The surface that this nanobody covers is built mostly from helices, with a loop along one side. It includes a cluster of hydrophobic side chains, a neighboring patch of aromatic and aliphatic ones, and a helical stretch bearing lysine and arginine. It belongs to a colicin immunity protein/pyocin immunity protein from Flavobacteriaceae, and the sequence used may be one domain of it.

Target sequence: MIIDQEQIFKDVLSKLEGKINEQSFFNKFLELYPEVWKKHKTNYSKFNRSKQFGQTIPLPKPEVSLRKAIRLWLQKQ

Starting nanobody (VHH): QGQLVESGGGLVQPGGSLRLSCADAGDDFSEYFMAWYRQAPGKERELVARISDDGITNYADFVKGRFTISRDNAKSTLYLQMNSLKPEDTAMYYCARFGLFFLPLRPNYWGQGTRVTVSA

Backbone model:
């Protein structure tokens, strides 16, 4: 499966009813794409614990990063 | 979306210094993790240094304190100060931006690169 943020976020937006904001978009994304959400969390967990150059990678929590991606994307719509 | 343009490369003698710059013409520079990568002839592109959106840095072991990554969010510019340069630092140096969605530490935008040559 090819994961394309633009395609997925456009689909989520097209299926939102009522107010469009970060929270409603996030809830709809979780409803429509639970497998993508699960993999996003898994990827963040793997990278957050992996060592690179002998150092832990300081990533934010996966929900924080997803919400930021949503906010930045919505600001350009 | 964003465009990354590196500058500041050149020819320098061993022990010399260079400062690389990477201008991001796109919006939201301050929101993303950024990195410098390099690619020497016949080698694969390798991470040199990474900086988070709030300024936390990581360096490759070969850097050994010689390089400093920094960012100026007001100018949407990433920097690499390179000191004590060695011939093995000869490479194309690339600016990269990481995505937030799905694959967090995989660059999704690259600059065209700036060449650094360290030669006597």
């Amino acid at each position: 499966m090819i994961i394309d943020q633009e395609q997925i976020f456009k689909d989520v937006l097209s299926k939102l009813e009522g107010k469009i904001n970060e929270q409603s978009f996030f809830n709809k994304f979780l409803e429509l794409y639970p497998e993508v959400w699960k993999k996003h969390k898994t990827n963040y967990s793997k990278f957050n614990r992996s060592k690179q150059f002998g150092q832990t990678i300081p990533l934010p929590k996966p929900e924080v990063s997803l919400r930021k991606a949503i906010r930045l994307w919505l600001q350009k719509q | 979306q964003g465009q990354l343009v590196e500058s500041g490369g050149g020819l320098v003698q061993p022990g010399g210094s260079l400062r690389l710059s990477c201008a991001d013409a796109g919006d939201d520079f301050s929101e993303y993790f950024m990195a410098w990568y390099r690619q020497a002839p016949g080698k694969e592109r390798e991470l040199v240094a990474r900086i988070s959106d709030d300024g936390i840095t990581n360096y490759a072991d070969f850097v050994k304190g010689r390089f400093t990554i920094s960012r100026d969010n007001a100018k949407s510019t990433l920097y690499l100060q390179m000191n004590s340069l060695k011939p093995e630092d000869t490479a194309m140096y690339y600016c990269a931006r990481f995505g937030l969605f799905f694959l967090p530490l995989r660059p999704n935008y690259w600059g065209q690169g700036t060449r650094v040559t360290v030669s006597a």

All structures and binding effects here are computer predictions, not measurements. Numbering runs sequentially along each chain and follows no antibody scheme.

At the start, the binder's CDR3 lays residues 100 to 105 across the hydrophobic parts of the site. Acidic residues of CDR1 and CDR2 pair with target Lys68, Arg71 and Lys76, while CDR2 and the framework meet the target loop around Gln55. Each step makes one edit to the running best, initially this design.

## Step 1: Y32N

Binder Tyr32, in CDR1, rests against target Leu72 and is changed to asparagine. The predicted effect is strongly negative. No reliable pose emerges, so the new contacts are unknown, but a small polar amide is plausibly a poor substitute for a ring covering leucine.

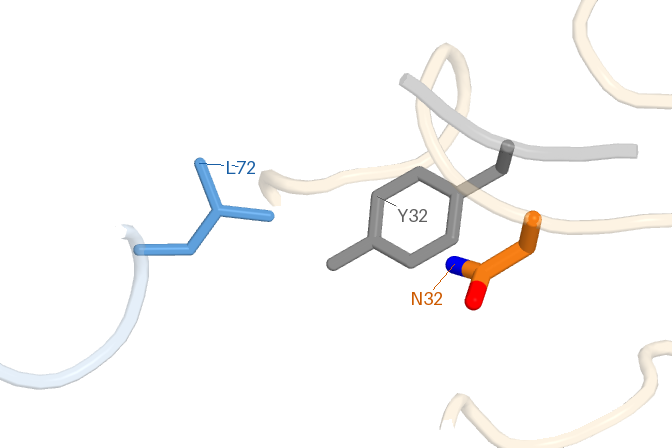
Y32N beside target Leu72, with the old side chain in gray, the new one in orange and the target in blue. Dashes in these pictures mark polar contacts in a single prediction; a bond that most other predictions lack is treated as absent in the text.

## Step 2: E31Y

Tyrosine replaces CDR1's Glu31, which forms salt bridges with target Lys68 and Arg71, touches Lys68 and Leu72, and makes a backbone hydrogen bond to Lys68. The variant ranks far worse and cannot be placed on the target with confidence. Losing the negative charge opposite these basic residues is the likely cause.

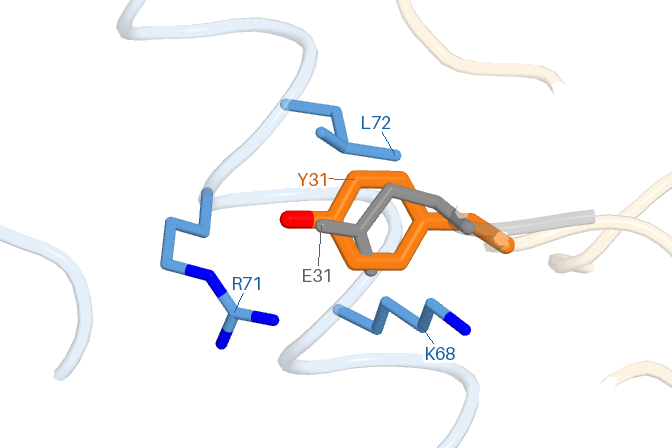
E31Y with target Lys68, Arg71 and Leu72.

## Step 3: P104D

In CDR3, Pro104 sits against target Asn43, Tyr44, Phe47 and Leu59. Changing it to aspartate is predicted to impair binding. Asp104 only grazes Asn43, and the pose shifts: binder Phe33 and Arg50 reach Phe47, while the backbone hydrogen bonds to target Lys68 and Tyr44 disappear. A charge probably suits this largely nonpolar patch poorly.

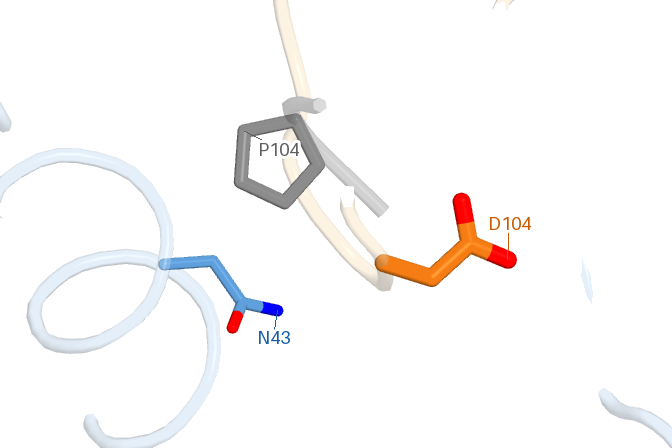
P104D near target Asn43, with the old binder laid onto the new pose.

## Step 4: F101Y

This edit adds a hydroxyl to binder Phe101, which is surrounded by target Ile3, Gln5, Ile8, Phe9, Phe29, Val36 and Leu66. It is expected to reduce affinity sharply, and the modelled pose becomes uncertain. The hydrophobic pocket may offer the hydroxyl neither room nor a hydrogen-bonding partner.

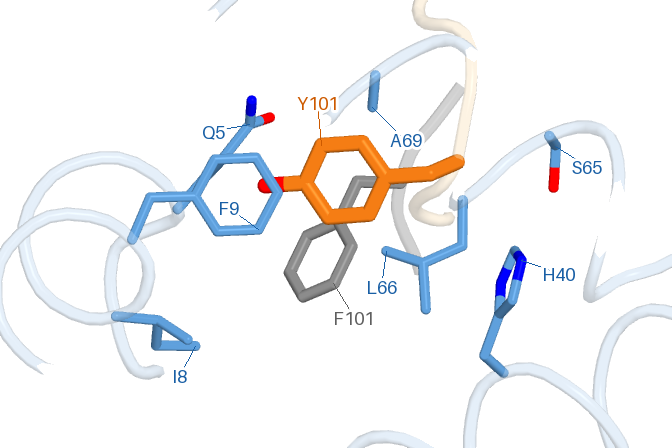
F101Y among target residues including Gln5, Ile8, Phe9 and Leu66.

## Step 5: L100W

Leu100 of CDR3 touches target Lys68 and Ala69 and makes a backbone hydrogen bond to Tyr44. With tryptophan here, the design ranks better and becomes the running best. Trp100 keeps those contacts and also reaches target Pro60 and Ser65, suggesting that its broad ring covers surface that leucine leaves open.

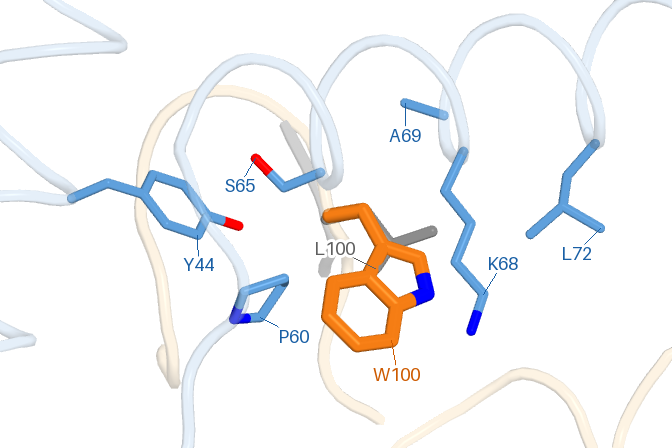
L100W with target Tyr44, Pro60, Ser65, Lys68, Ala69 and Leu72.

## Step 6: P104W

With L100W carried forward, tryptophan replaces binder Pro104 against target Asn43, Tyr44, Phe47 and Leu59. The predicted effect is large and negative. Trp104 retains only Phe47 and Leu59, and binder Glu31 loses its hydrogen bond and packing with target Lys68 and its salt bridge to Arg71. A poor fit in CDR3 seems to disturb CDR1 as well.

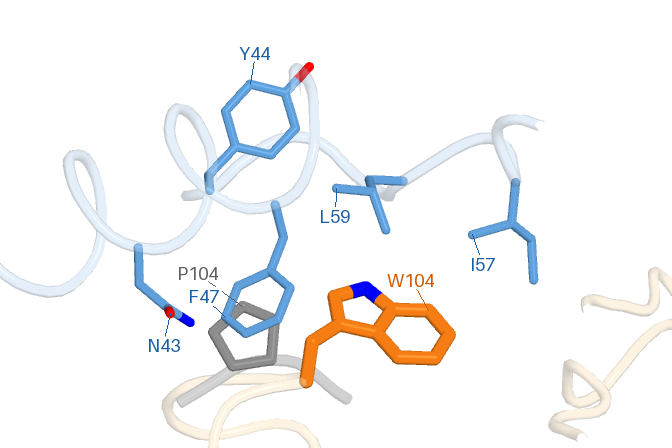
P104W with target Asn43, Tyr44, Phe47, Ile57 and Leu59.

## Step 7: P104L

Leucine now replaces the same proline on the patch around target Tyr44 and Phe47. This design ranks far worse. Leu104 touches Phe47 and Leu59 but not Asn43 or Tyr44, and binder Glu31 suffers the same losses as with tryptophan. Binder Leu103 and Leu105 gain contacts with target Pro60 and Asn43, respectively, yet hydrophobic contact apparently cannot replace proline's shape.

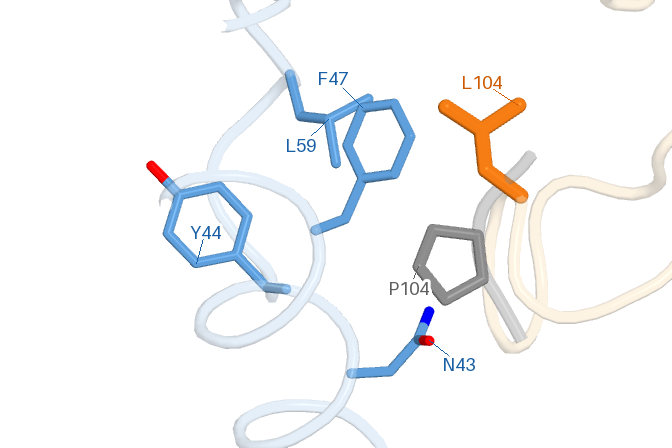
P104L with target Asn43, Tyr44, Phe47 and Leu59.

## Step 8: E31V

Binder Glu31, the partner of target Lys68 and Arg71 and a neighbor of Leu72, becomes valine. The edit is predicted to impair binding severely, leaving no trustworthy pose. Valine could in principle lie against leucine, but like tyrosine it cannot form salt bridges, which may explain both results.

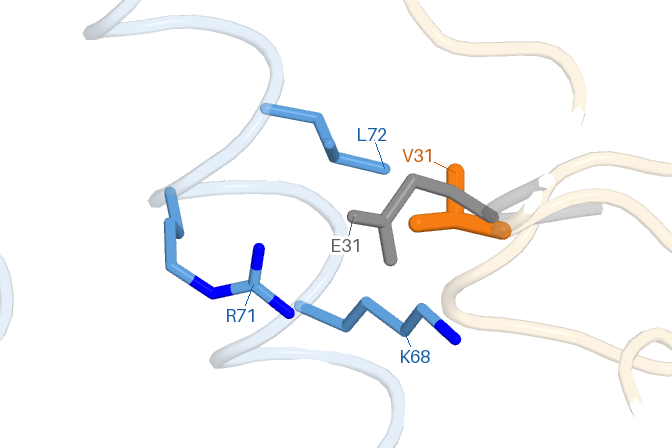
E31V laid onto the earlier design's pose, with target Lys68, Arg71 and Leu72.

## Step 9: F102R

Phe102 of CDR3 lies against target Ile3, Val36, Lys39 and His40, with backbone hydrogen bonds to His40 and Asn43. Arginine here is expected to reduce affinity. It keeps those bonds and adds one to the backbone of Ile3, but packs only against Val36. The new bond probably does not repay the lost ring contacts.

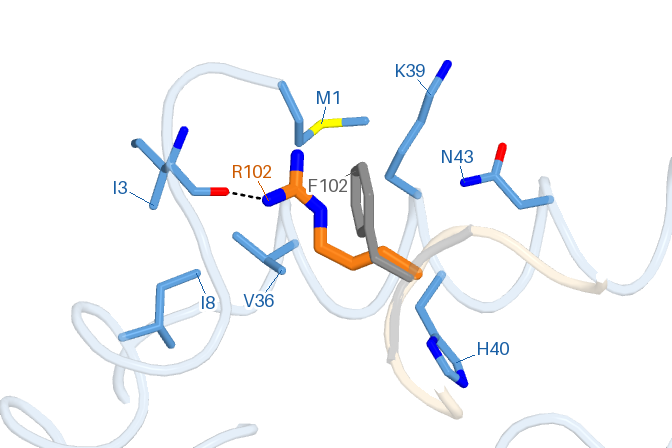
F102R with target residues including Ile3, Val36, Lys39 and His40.

## Step 10: G99L

Binder Gly99, in CDR3, only brushes target Tyr44. When it becomes leucine, the design ranks far worse. There is no dependable pose to explain why, though the loop may need glycine's small size or its unusual backbone angles.

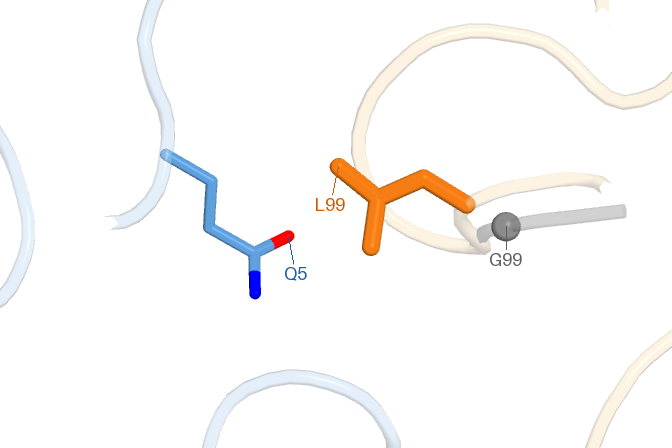
G99L with target Gln5.

## Step 11: F102W

Tryptophan enlarges the ring of binder Phe102, which contacts target Ile3, Val36, Lys39 and His40. The predicted effect is negative. Trp102 preserves these contacts and the backbone hydrogen bonds, and even adds target Met1, so the contacts do not explain the decline.

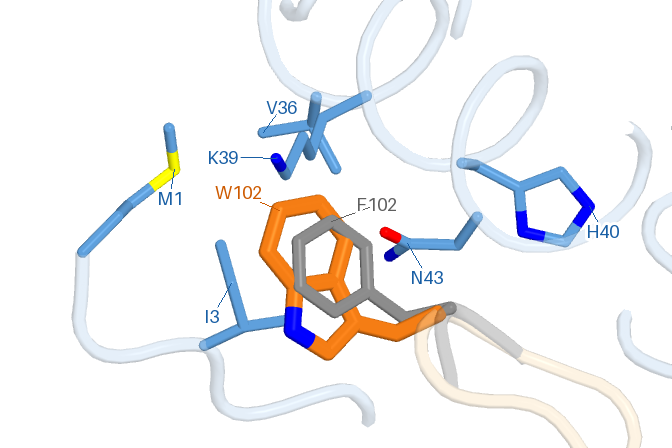
F102W with target Met1, Ile3, Val36, Lys39, His40 and Asn43.

## Step 12: P104N

Asparagine takes binder Pro104's place against target Asn43, Tyr44, Phe47 and Leu59. The edit is expected to reduce affinity greatly. Asn104 scarcely reaches Asn43, and binder Phe33, Arg50 and Phe98 now meet Phe47. The backbone hydrogen bonds to target Lys68 and Tyr44 are lost, along with the Arg71 salt bridge. Since asparagine is neutral, charge alone is unlikely to explain the aspartate result; the missing proline ring fits both.

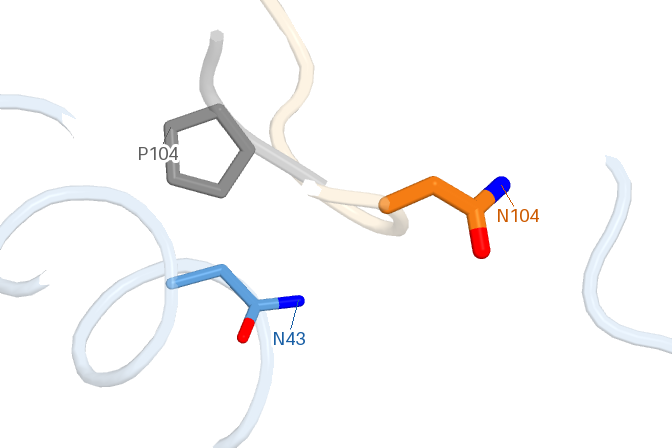
P104N near target Asn43, with the old binder laid onto the new pose.

## Step 13: W100F

Binder Trp100, which covers target Pro60, Ser65, Lys68 and Ala69, becomes phenylalanine. The ranking is essentially unchanged, and the running best keeps tryptophan. Phe100 touches target Lys68, Ala69 and Leu72, and its backbone hydrogen bond goes to Ser65 instead of Tyr44. Either aromatic ring seems able to cover this surface.

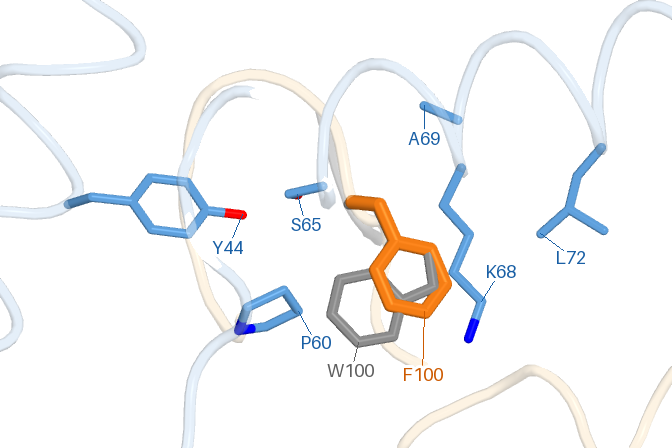
W100F with target Tyr44, Pro60, Ser65, Lys68, Ala69 and Leu72.

## Step 14: P104M

Flexible methionine replaces binder Pro104 beside target Asn43, Tyr44, Phe47 and Leu59. This is predicted to impair binding markedly. Met104 keeps only Phe47 and Leu59. Although binder Phe102 and Leu103 gain packing with target Asn43 and Pro60, binder Glu31 again loses contacts with Lys68 and Arg71. Proline's compact, rigid ring probably seats CDR3 in a way that also lets CDR1 engage.

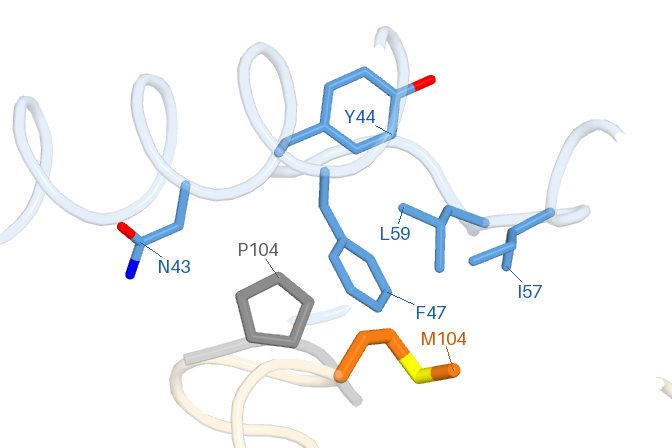
P104M with target Asn43, Tyr44, Phe47, Ile57 and Leu59.

## Step 15: L105F

In the running best, CDR3's Leu105 touches target Ile57 and Leu59. Phenylalanine here is predicted to improve binding, and the edit joins L100W in the running best. Phe105 holds those contacts and adds target Phe47, while framework Ala60 loses touch with target Phe53. Contact between the aromatic rings plausibly outweighs that loss.

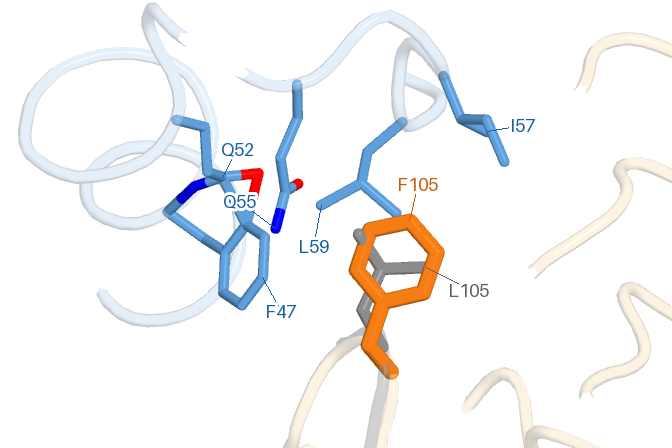
L105F with target Phe47, Gln52, Gln55, Ile57 and Leu59.

## Step 16: F102M

Methionine replaces binder Phe102 against target Ile3, Val36, Lys39 and His40. The result ranks far worse. Met102 has the same partners, but other contacts vanish: binder Glu31 with target Arg71, binder Pro104 with target Asn43, and a backbone hydrogen bond that the running best makes from Trp100 to target Ser65. The phenyl ring's particular shape may help position the rest of the interface.

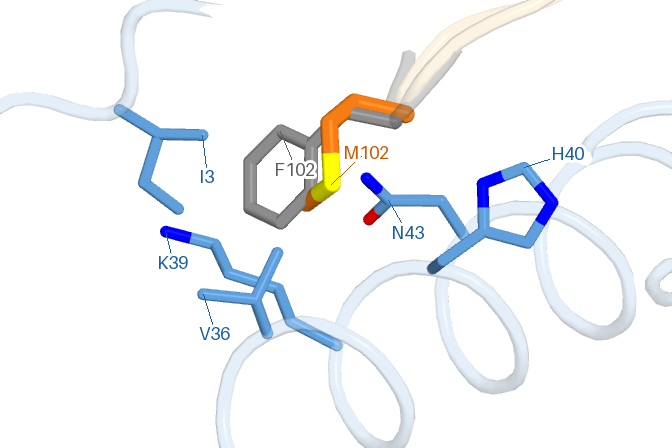
F102M with target Ile3, Val36, Lys39, His40 and Asn43.

## Step 17: E31V

Valine is tried at binder position 31 with both Trp100 and Phe105 present. The glutamate it replaces still pairs with target Lys68 and Arg71 and touches Leu72. The predicted effect is strongly negative, and no convincing pose results. The added CDR3 packing apparently cannot make up for the lost salt bridges.

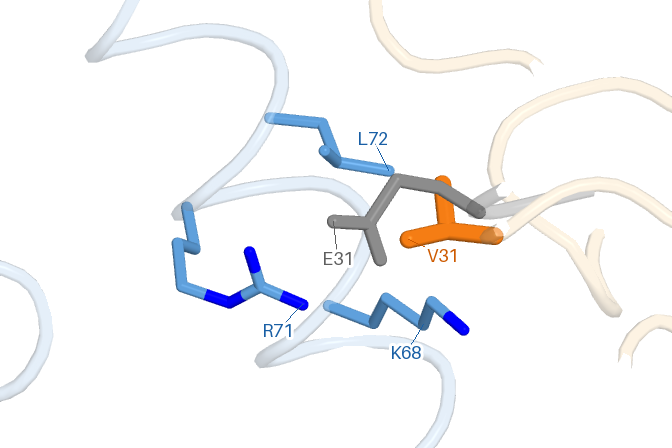
E31V laid onto the earlier design's pose, beside target Lys68, Arg71 and Leu72.

## The resulting design

The overall best carries L100W and L105F. It ranks better than the start, and its interface is predicted with confidence.

Final sequence: QGQLVESGGGLVQPGGSLRLSCADAGDDFSEYFMAWYRQAPGKERELVARISDDGITNYADFVKGRFTISRDNAKSTLYLQMNSLKPEDTAMYYCARFGWFFLPFRPNYWGQGTRVTVSA

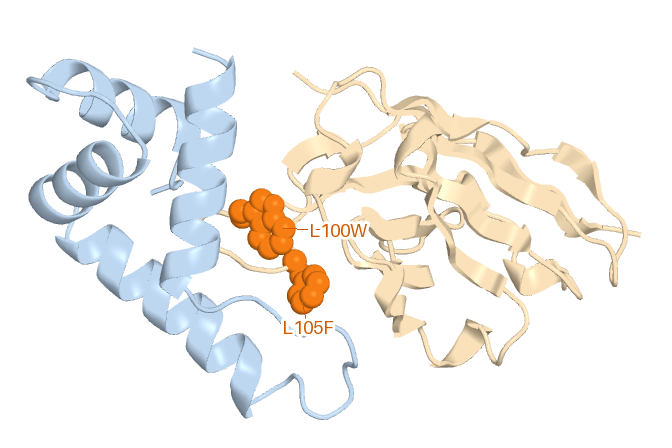
The final complex, with the target in pale blue, the binder in pale orange and the side chains changed by L100W and L105F as orange spheres.

## What this target wants from a binder

The predictions favor a hydrophobic, precisely shaped CDR3. Binder Phe101 fills the pocket lined by target Ile8, Phe9, Phe29 and Leu66, while binder Phe102 covers target Val36 and His40. Aromatic rings are preferred to leucine at binder position 100, where tryptophan and phenylalanine fare similarly, and at 105, where phenylalanine meets target Phe47. Binder Pro104 and Gly99 are best retained, probably for the shape they give the loop.

In CDR1, the predictions favor glutamate at position 31, opposite target Lys68 and Arg71, and tyrosine at 32, against target Leu72. They argue against neutral replacements at binder position 31, a small polar residue at 32, bulk at 99, a hydroxyl at 101, and exchanging Phe102 or Pro104, even for other hydrophobic residues.